The target is an ArnR1-like winged helix-turn-helix domain-containing protein from Cyanophyceae, possibly just one domain of it: MQFTRKTLSRAKRAITCGPFTLKALRIMRVSSIDLTDISGDRGYQNAYTHSPVAELKAEKYLLWLIQVGVLRREVDGQGLTDSFRLTPLGRQLLDLWQTTQTLPKASMATRLKNLFSRAFTLSFYFQ

The starting design is a 65-residue minibinder: DEIEEIIKLFIELVEVAIDELEFAFEEGGDDDDDDEYFEEKVENKFRGFVDMLIALFEILLKLLQ

Predicted structure:
Amino acid sequence: MQFTRKTLSRAKRAITCGPFTLKALRIMRVSSIDLTDISGDRGYQNAYTHSPVAELKAEKYLLWLIQVGVLRREVDGQGLTDSFRLTPLGRQLLDLWQTTQTLPKASMATRLKNLFSRAFTLSFYFQ
Amino acid sequence: DEIEEIIKLFIELVEVAIDELEFAFEEGGDDDDDDEYFEEKVENKFRGFVDMLIALFEILLKLLQ
Repeated sequence: MQFTRKTLSRAKRAITCGPFTLKALRIMRVSSIDLTDISGDRGYQNAYTHSPVAELKAEKYLLWLIQVGVLRREVDGQGLTDSFRLTPLGRQLLDLWQTTQTLPKASMATRLKNLFSRAFTLSFYFQ
Repeated sequence: DEIEEIIKLFIELVEVAIDELEFAFEEGGDDDDDDEYFEEKVENKFRGFVDMLIALFEILLKLLQ
């Protein structure tokens, strides 16, 4: 599947600026991770986040990763779940970091771009 | 110097805002065109874009003082 440069750049910024580790992404490549396992003290203990992240804050960022196309919710017989896994876009991006232990550190410019992108999208959604 | 870097960052942020507007229209472009809220959705996207640009210009003006 081919993705535009803009789509890839947006998703890459979202991954590198977020609280989730490369380990979390690699697990979501082959399975799903539940919100409770990727947030709070458990998420930190699982090494899915760099520090404890409140469940609400983690969920909001996971929704941003869905919006940019990196993640999707797992579906079961009752509908959408609170579990998350990588999309084809997320898998393609993860290939950029196949041999590294950690995600590259995002620059201030990258963090500002992600912040503006995220704030802009929220403005569209909630109006 | 510092002014040049600030202007370069500002241009990059405007480019991101333009990209996000394009993404917003691409996402909504596959929706049913007879959605009675379509015109409101378009207006909200442009209002959000304009508000963001105004905020960026205000920041730029403060930095250039």

The site is mostly helical. It includes the target's basic Lys6, Arg10 and Lys113, aromatic Phe116, Phe120 and Phe124, and polar Ser117 and Ser123, with Gln127 in a loop. Every structure here, and every gain, loss or tie, is a computed estimate rather than a measurement.

Each round mutates the binder and compares the result with the template, the best design so far. The first template is the starting design, which the model cannot place on the target with confidence.

## Round 1

E22D shortens an acid in the binder's first helix, and V42I enlarges a hydrophobic residue in its second. Neither original residue has a reliable partner. What do these conservative mutations do?

Prediction: The variant underperforms in silico and is dropped. Its placement remains uncertain, so contacts cannot explain the decline.

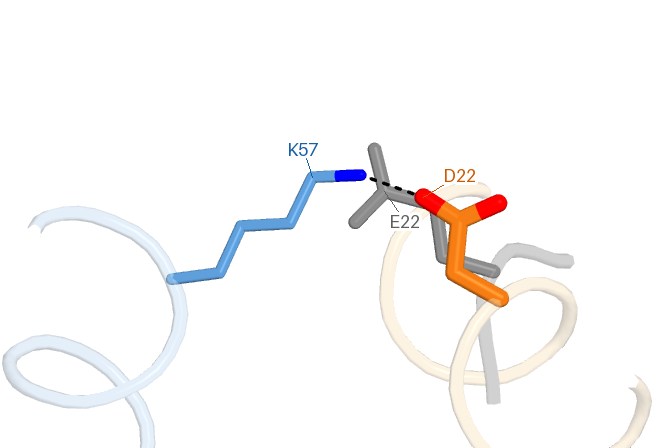
E22D near the target's Lys57 in superposed designs, with the old side chain gray, the new one orange and target residues blue. Dashes in these pictures mark polar contacts in a single prediction; only those that persist from model to model count as bonds in the text.

## Round 2

K45S, F49M and L56T alter three second-helix residues, none with a dependable contact. How does the design fare with a small hydroxyl at 45, a flexible chain at 49 and a more polar one at 56?

Prediction: Computed binding goes up sharply, and this becomes the template. A defined interface appears. Ser45 lies against the target's Phe120 and Phe124 and hydrogen-bonds to Ser123, Gln127 and the Phe124 backbone. Met49 meets the target's Phe120, while Thr56 grazes Phe116. Less bulk may let the helix approach more closely, though the three mutations share the credit.

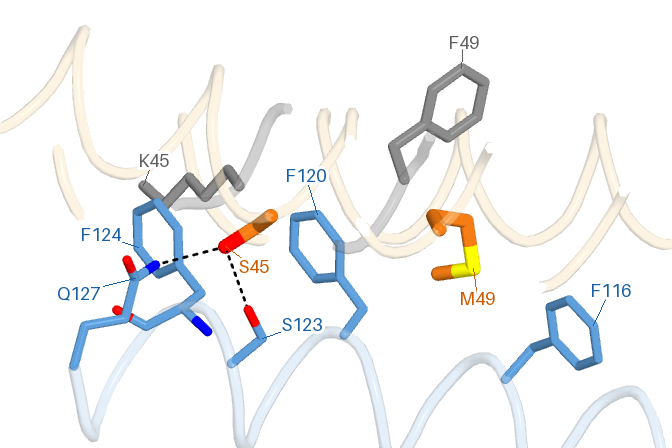
K45S and F49M in superposed designs, with the target's Phe116, Phe120, Ser123, Phe124 and Gln127.

## Round 3

Glu43, in the second helix, has no lasting contact with the target. Does reversing its charge with E43R matter?

Prediction: The mutation is predicted to be beneficial and is kept. Arg43 also stays clear of the target, so any explanation is indirect. It may ease repulsion within this very acidic binder.

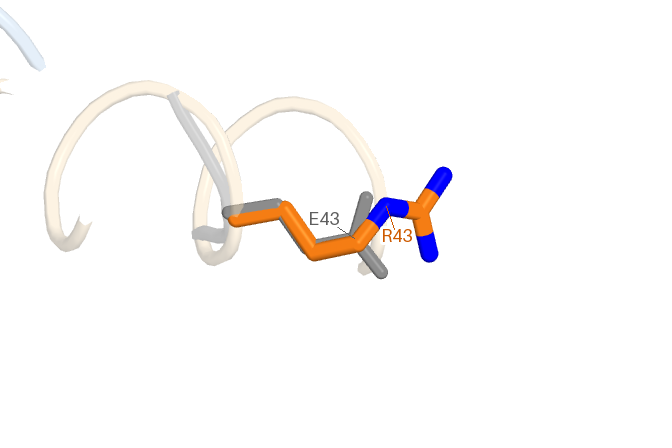
E43R, with no target residue close enough to draw.

## Round 4

Gly48, in the second helix, has no side chain and no regular partner. What follows when G48F installs an aromatic ring?

Prediction: The effect is predicted to be neutral, and Gly48 stays. Phe48 reaches the target's Ala119 and Ser123, but added contact need not improve a design.

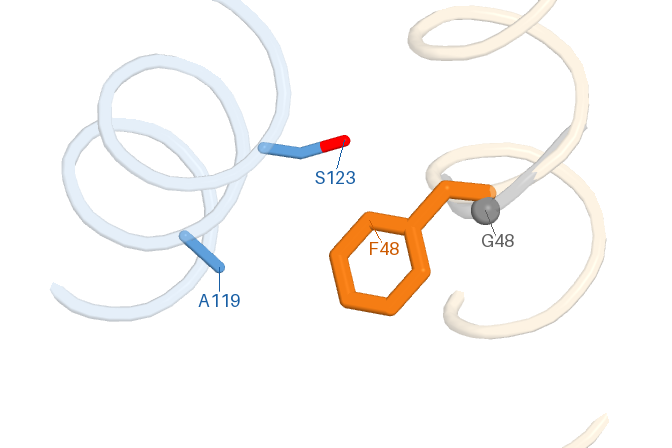
G48F with the target's Ala119 and Ser123.

## Round 5

Ala17, in the first helix, makes no consistent target contact. How does the larger, branched side chain of A17V fare?

Prediction: It outperforms the template in silico and is carried forward. Val17 brushes the target's Phe116. The binder's Met49 trades Phe116 for Ala119, and its Glu27 loses a hydrogen bond to the target's Gln67. The gain may reflect a subtle resettling of the hydrophobic face.

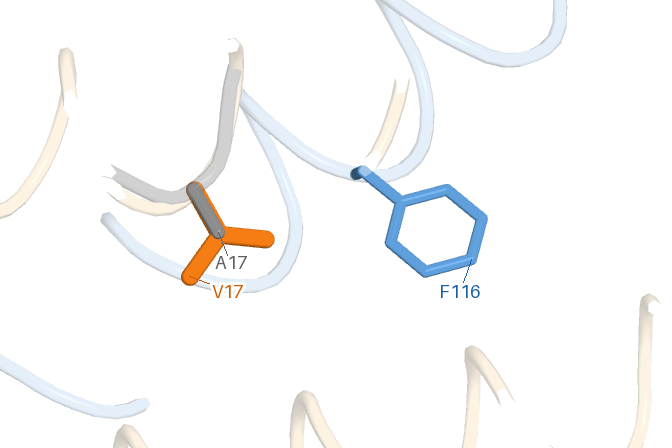
A17V with the target's Phe116.

## Round 6

E20D, F23A and E27W all fall in the first helix. Glu20 forms a salt bridge with the target's Arg10, hydrogen-bonds to Ser117 and rests against Ser117 and Phe120. Phe23 covers the target's Lys6, Thr7 and Arg10, and Glu27 hydrogen-bonds to its Tyr125. What does reshaping this stretch do?

Prediction: The set is predicted to be highly deleterious and is discarded. The binder can no longer be placed reliably. A shorter acid, a missing ring and the loss of a carboxylate could each contribute.

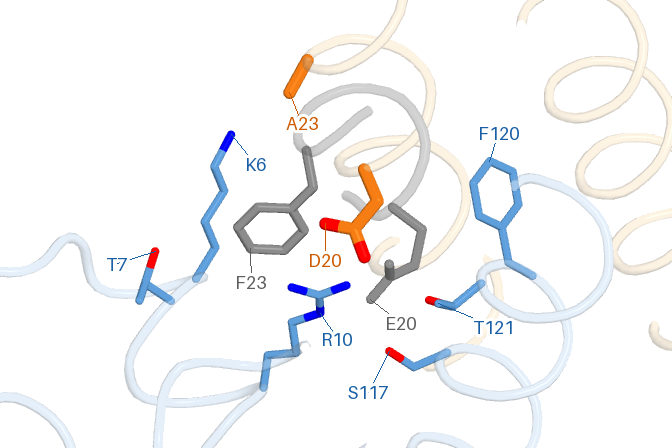
E20D and F23A in superposed designs, with the target's Lys6, Thr7, Arg10, Ser117, Phe120 and Thr121.

## Round 7

Glu2, at the start of the first helix, has no steady partner on the target. What comes of the charge reversal E2K?

Prediction: Computed binding goes down steeply, so Glu2 stays. The placement becomes uncertain, which the contacts do not explain. Acids generally stabilize a helix's amino-terminal end, so the cost may lie within the binder.

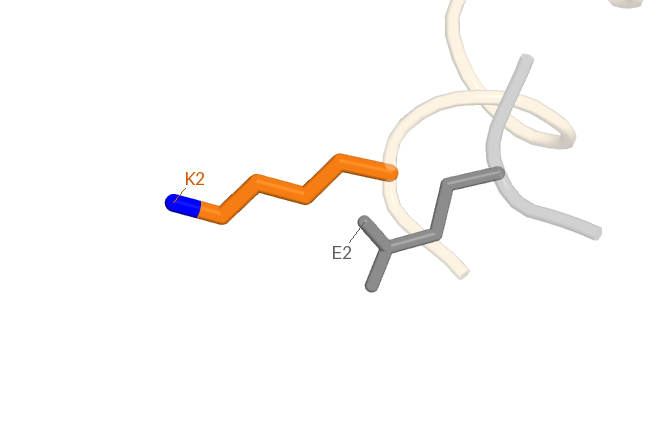
E2K in superposed designs, with no target residue near enough to show.

## Round 8

Lys41, in the second helix, leans on the target's Phe124. K41R keeps the charge but broadens the tip. Does that make a difference?

Prediction: The swap is predicted to be harmless but no improvement, and is not adopted. Arg41 retains Phe124, touches the target's Gln127 and makes a backbone hydrogen bond with it. Either long, basic side chain seems to serve.

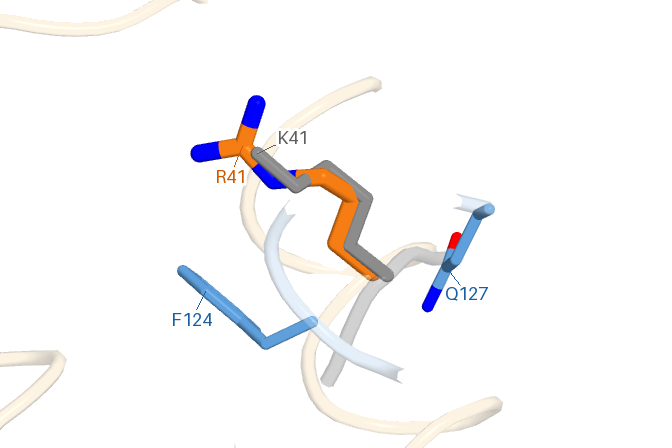
K41R with the target's Phe124 and Gln127.

## Round 9

E20D shortens the acid that engages the target's Arg10, Ser117 and Phe120. E22Y puts a ring in place of Glu22, which forms a salt bridge with the target's Lys6. How does this first-helix pair perform?

Prediction: It underperforms badly in silico, with no trustworthy placement, and is rejected. Both variants carrying Asp20 fare this way, suggesting that glutamate's reach matters. E20D is never tested alone, however, and losing the charge at 22 may also hurt.

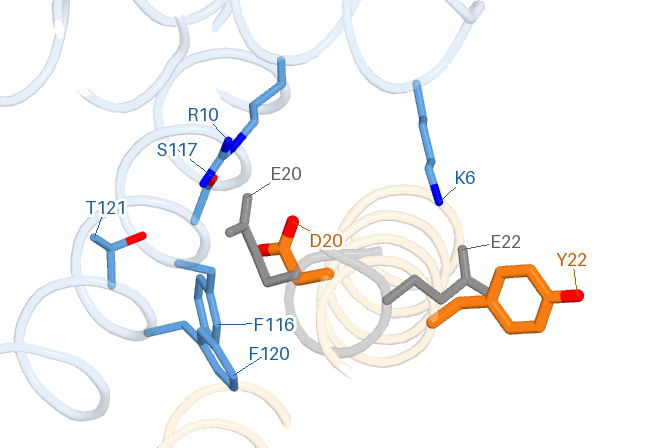
E20D and E22Y in superposed designs, with the target's Lys6, Arg10, Phe116, Ser117, Phe120 and Thr121.

## Round 10

Ser45 sits against the target's Phe120 and Phe124, hydrogen-bonding to Ser123 and the Phe124 backbone. What happens when S45F brings a third ring into this group?

Prediction: The mutation is predicted to be very harmful, and serine remains. The defined binding arrangement disappears. Phenylalanine lacks the hydroxyl and probably crowds a close approach, as the original lysine may have done.

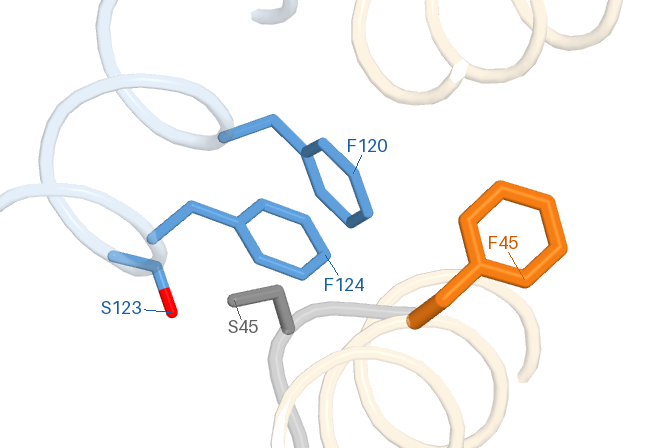
S45F with the target's Phe120, Ser123 and Phe124.

## Round 11

In the first helix, Leu9 touches the target's Ala109, and Leu13 nestles against its Leu112, Lys113 and Phe116. Leu53 meets Phe116 from the second helix. L9I, L13V and L53F keep all three hydrophobic but alter their shapes. What is the effect?

Prediction: Computed binding falls a long way, and the leucines stay. The binder shifts, and none of the new residues holds a contact. Its Val16, Phe23 and Glu26 also lose the target's Ser117, Thr7 and Lys6, respectively. Shape appears to matter here, though no single mutation can be blamed.

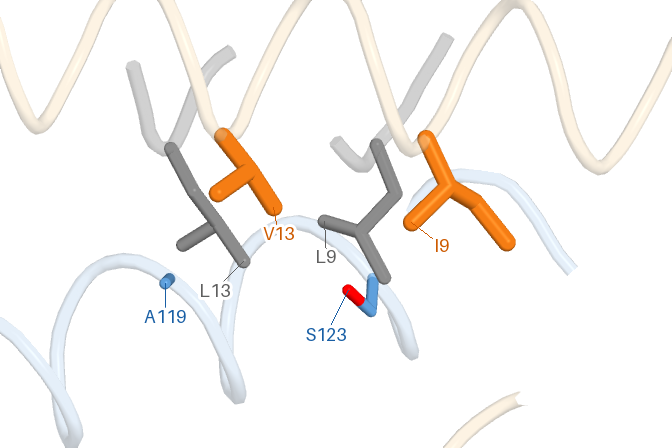
L13V and L9I in superposed designs, with the target's Ala119 and Ser123.

## Round 12

Leu21, in the first helix, contacts the target's Phe120, while Phe46, in the second, has no regular target partner. What does trimming both with L21V and F46V do?

Prediction: The pair is predicted to be helpful and joins the template. Val21 still meets Phe120, and Val46 remains off the interface. The helices may fit together better, but the contacts reveal neither the cause nor which mutation is responsible.

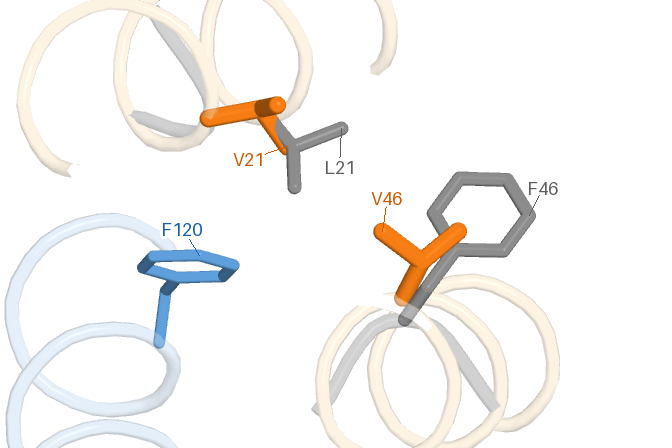
L21V and F46V with the target's Phe120.

## Round 13

Glu22 pairs with the target's Lys6. How does E22D fare alone, on the current template?

Prediction: Computed binding is essentially unchanged, so Glu22 is retained. Asp22 keeps the salt bridge, perhaps because the flexible lysine can adjust to either length.

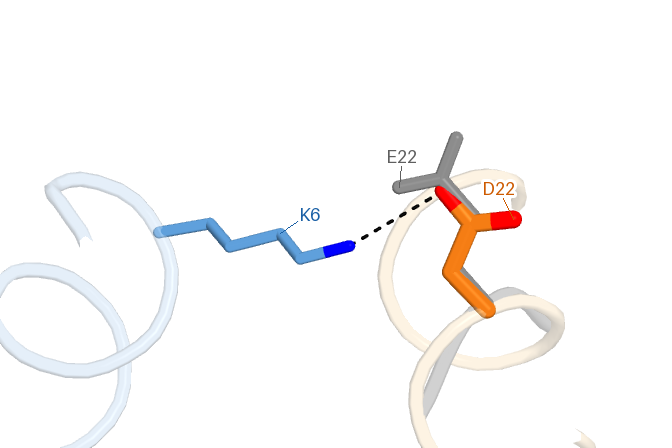
E22D with the target's Lys6.

## Round 14

Val42 rests against the target's Phe124, and Asp51, further along the second helix, has no persistent partner. What do V42I and D51V achieve by adding hydrophobic surface?

Prediction: Together they are predicted to be neutral and are not kept. Ile42 preserves the Phe124 contact and Val51 finds none, so the interface seems little altered.

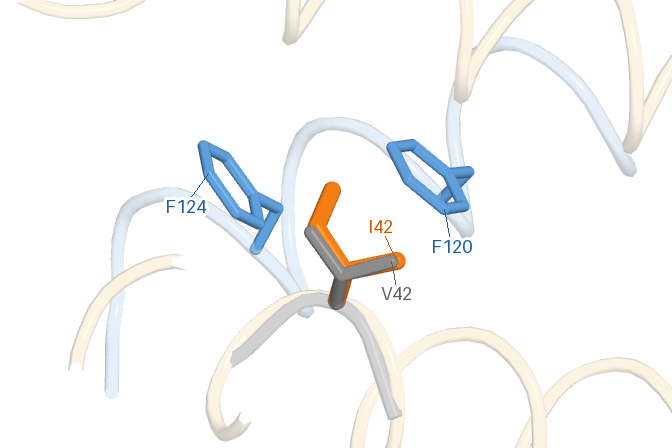
V42I with the target's Phe120 and Phe124.

## Round 15

Leu9 contacts the target's Ala109, Glu12 lies along its Lys113 and forms a salt bridge with it, and Thr56 skims its Phe116. What results from shrinking all three with L9V, E12V and T56S?

Prediction: The combination is predicted to be strongly deleterious and is set aside. No reliable placement survives. Losing the charge pair and leucine's reach is a plausible cause, but the effects cannot be separated.

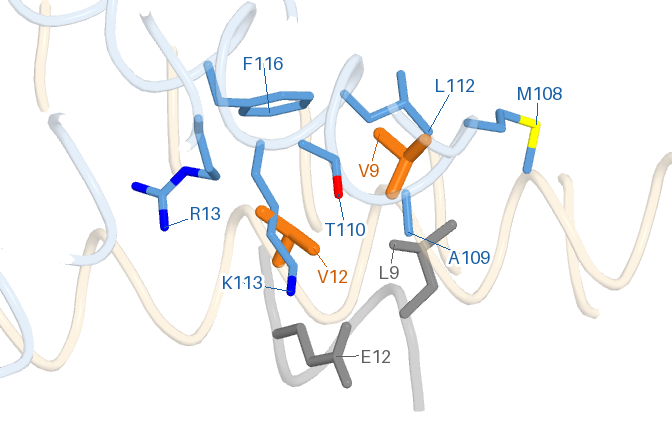
E12V and L9V in superposed designs, with the target's Arg13, Met108, Ala109, Thr110, Leu112, Lys113 and Phe116.

## Round 16

In the second helix, Tyr37 has no stable target contact, Phe38 meets the target's Phe124, and Met52 lies over its Phe116 and Ala119. Y37F removes a hydroxyl, F38Y adds one, and M52N introduces a short amide. How does this redistribution of polarity fare?

Prediction: The variant underperforms by a wide margin in silico and is dropped. The binder moves, none of the three new residues holds the target, and its Glu26 loses the salt bridge to the target's Lys6. Polar groups at 38 and 52 probably suit their nonpolar partners poorly, though neither is tested alone.

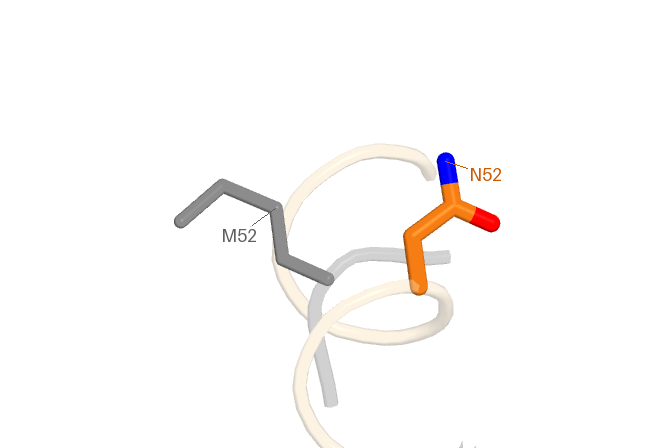
M52N in superposed designs, with no target residue within drawing range.

## Round 17

Val42 borders the target's Phe124. What does V42I do by itself?

Prediction: It is predicted to be harmless, with no gain, and valine stays. Ile42 meets the same ring, as in round 14, suggesting that the extra carbon fits but adds little.

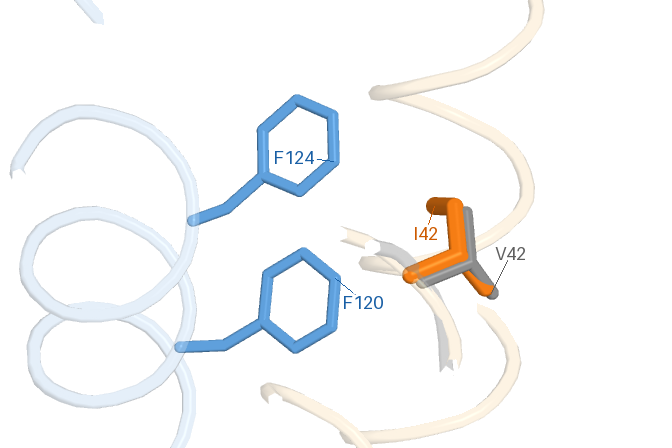
V42I with the target's Phe120 and Phe124.

## Round 18

Glu15, in the first helix, has no sustained target contact. Does removing its charge with E15Q matter?

Prediction: Computed binding holds level, and the template stands. Gln15 has no partner either, so this charge appears dispensable.

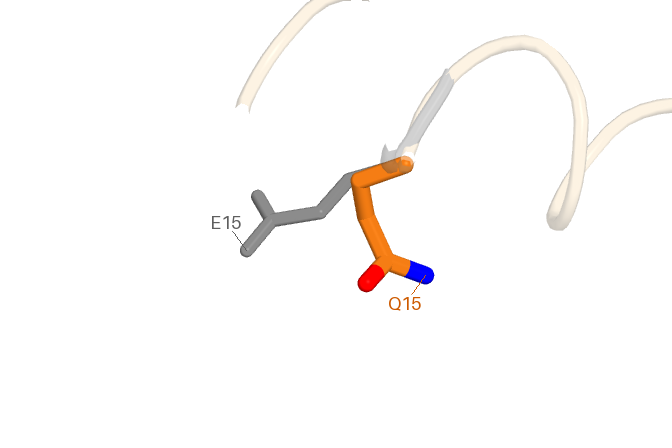
E15Q, with no target residue close enough to appear.

## What the target wants

The best design is the template from round 12, carrying A17V, L21V, E43R, K45S, F46V, F49M and L56T. It far outperforms the start in silico and has a confidently modelled interface.

Its sequence is: DEIEEIIKLFIELVEVVIDEVEFAFEEGGDDDDDDEYFEEKVRNSVRGMVDMLIATFEILLKLLQ

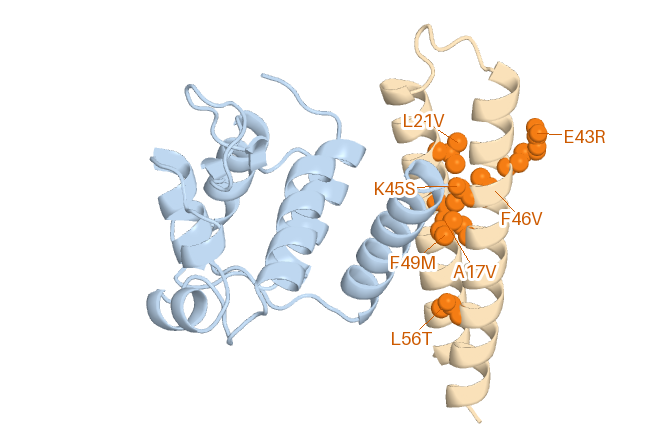
The final complex, with the target pale blue, the binder pale orange and side chains that differ from the start as orange spheres.

The predictions favor two helices covering the target's aromatic strip with nonpolar side chains. The binder's Leu13, Met52 and Leu53 surround Phe116, its Val21 and Met49 meet Phe120, and its Ala24, Phe38 and Val42 meet Phe124. Its Leu9 extends this face to the target's Ala109. Position 45 favors a small hydrogen-bonding residue, serine, where the second helix passes the target's Ser123 and Phe124.

Along the first helix, the predictions favor acids facing the target's basic residues: Glu12 for Lys113, Glu20 for Arg10, and Glu22 and Glu26 for Lys6. The binder's Phe23 adds a ring over the target's Lys6, Thr7 and Arg10. There is latitude for aspartate at 22, glutamine at 15, arginine at 41, isoleucine at 42 and phenylalanine at 48.

The clearest things to avoid are a bulky ring at 45 and lysine at 2, each predicted to be very harmful alone. With less certainty, because the mutations come in groups, the predictions also argue against shortening Glu20, removing the acids at 12 and 22 or the ring at 23, reshaping the interface leucines, and adding polarity at 38 and 52.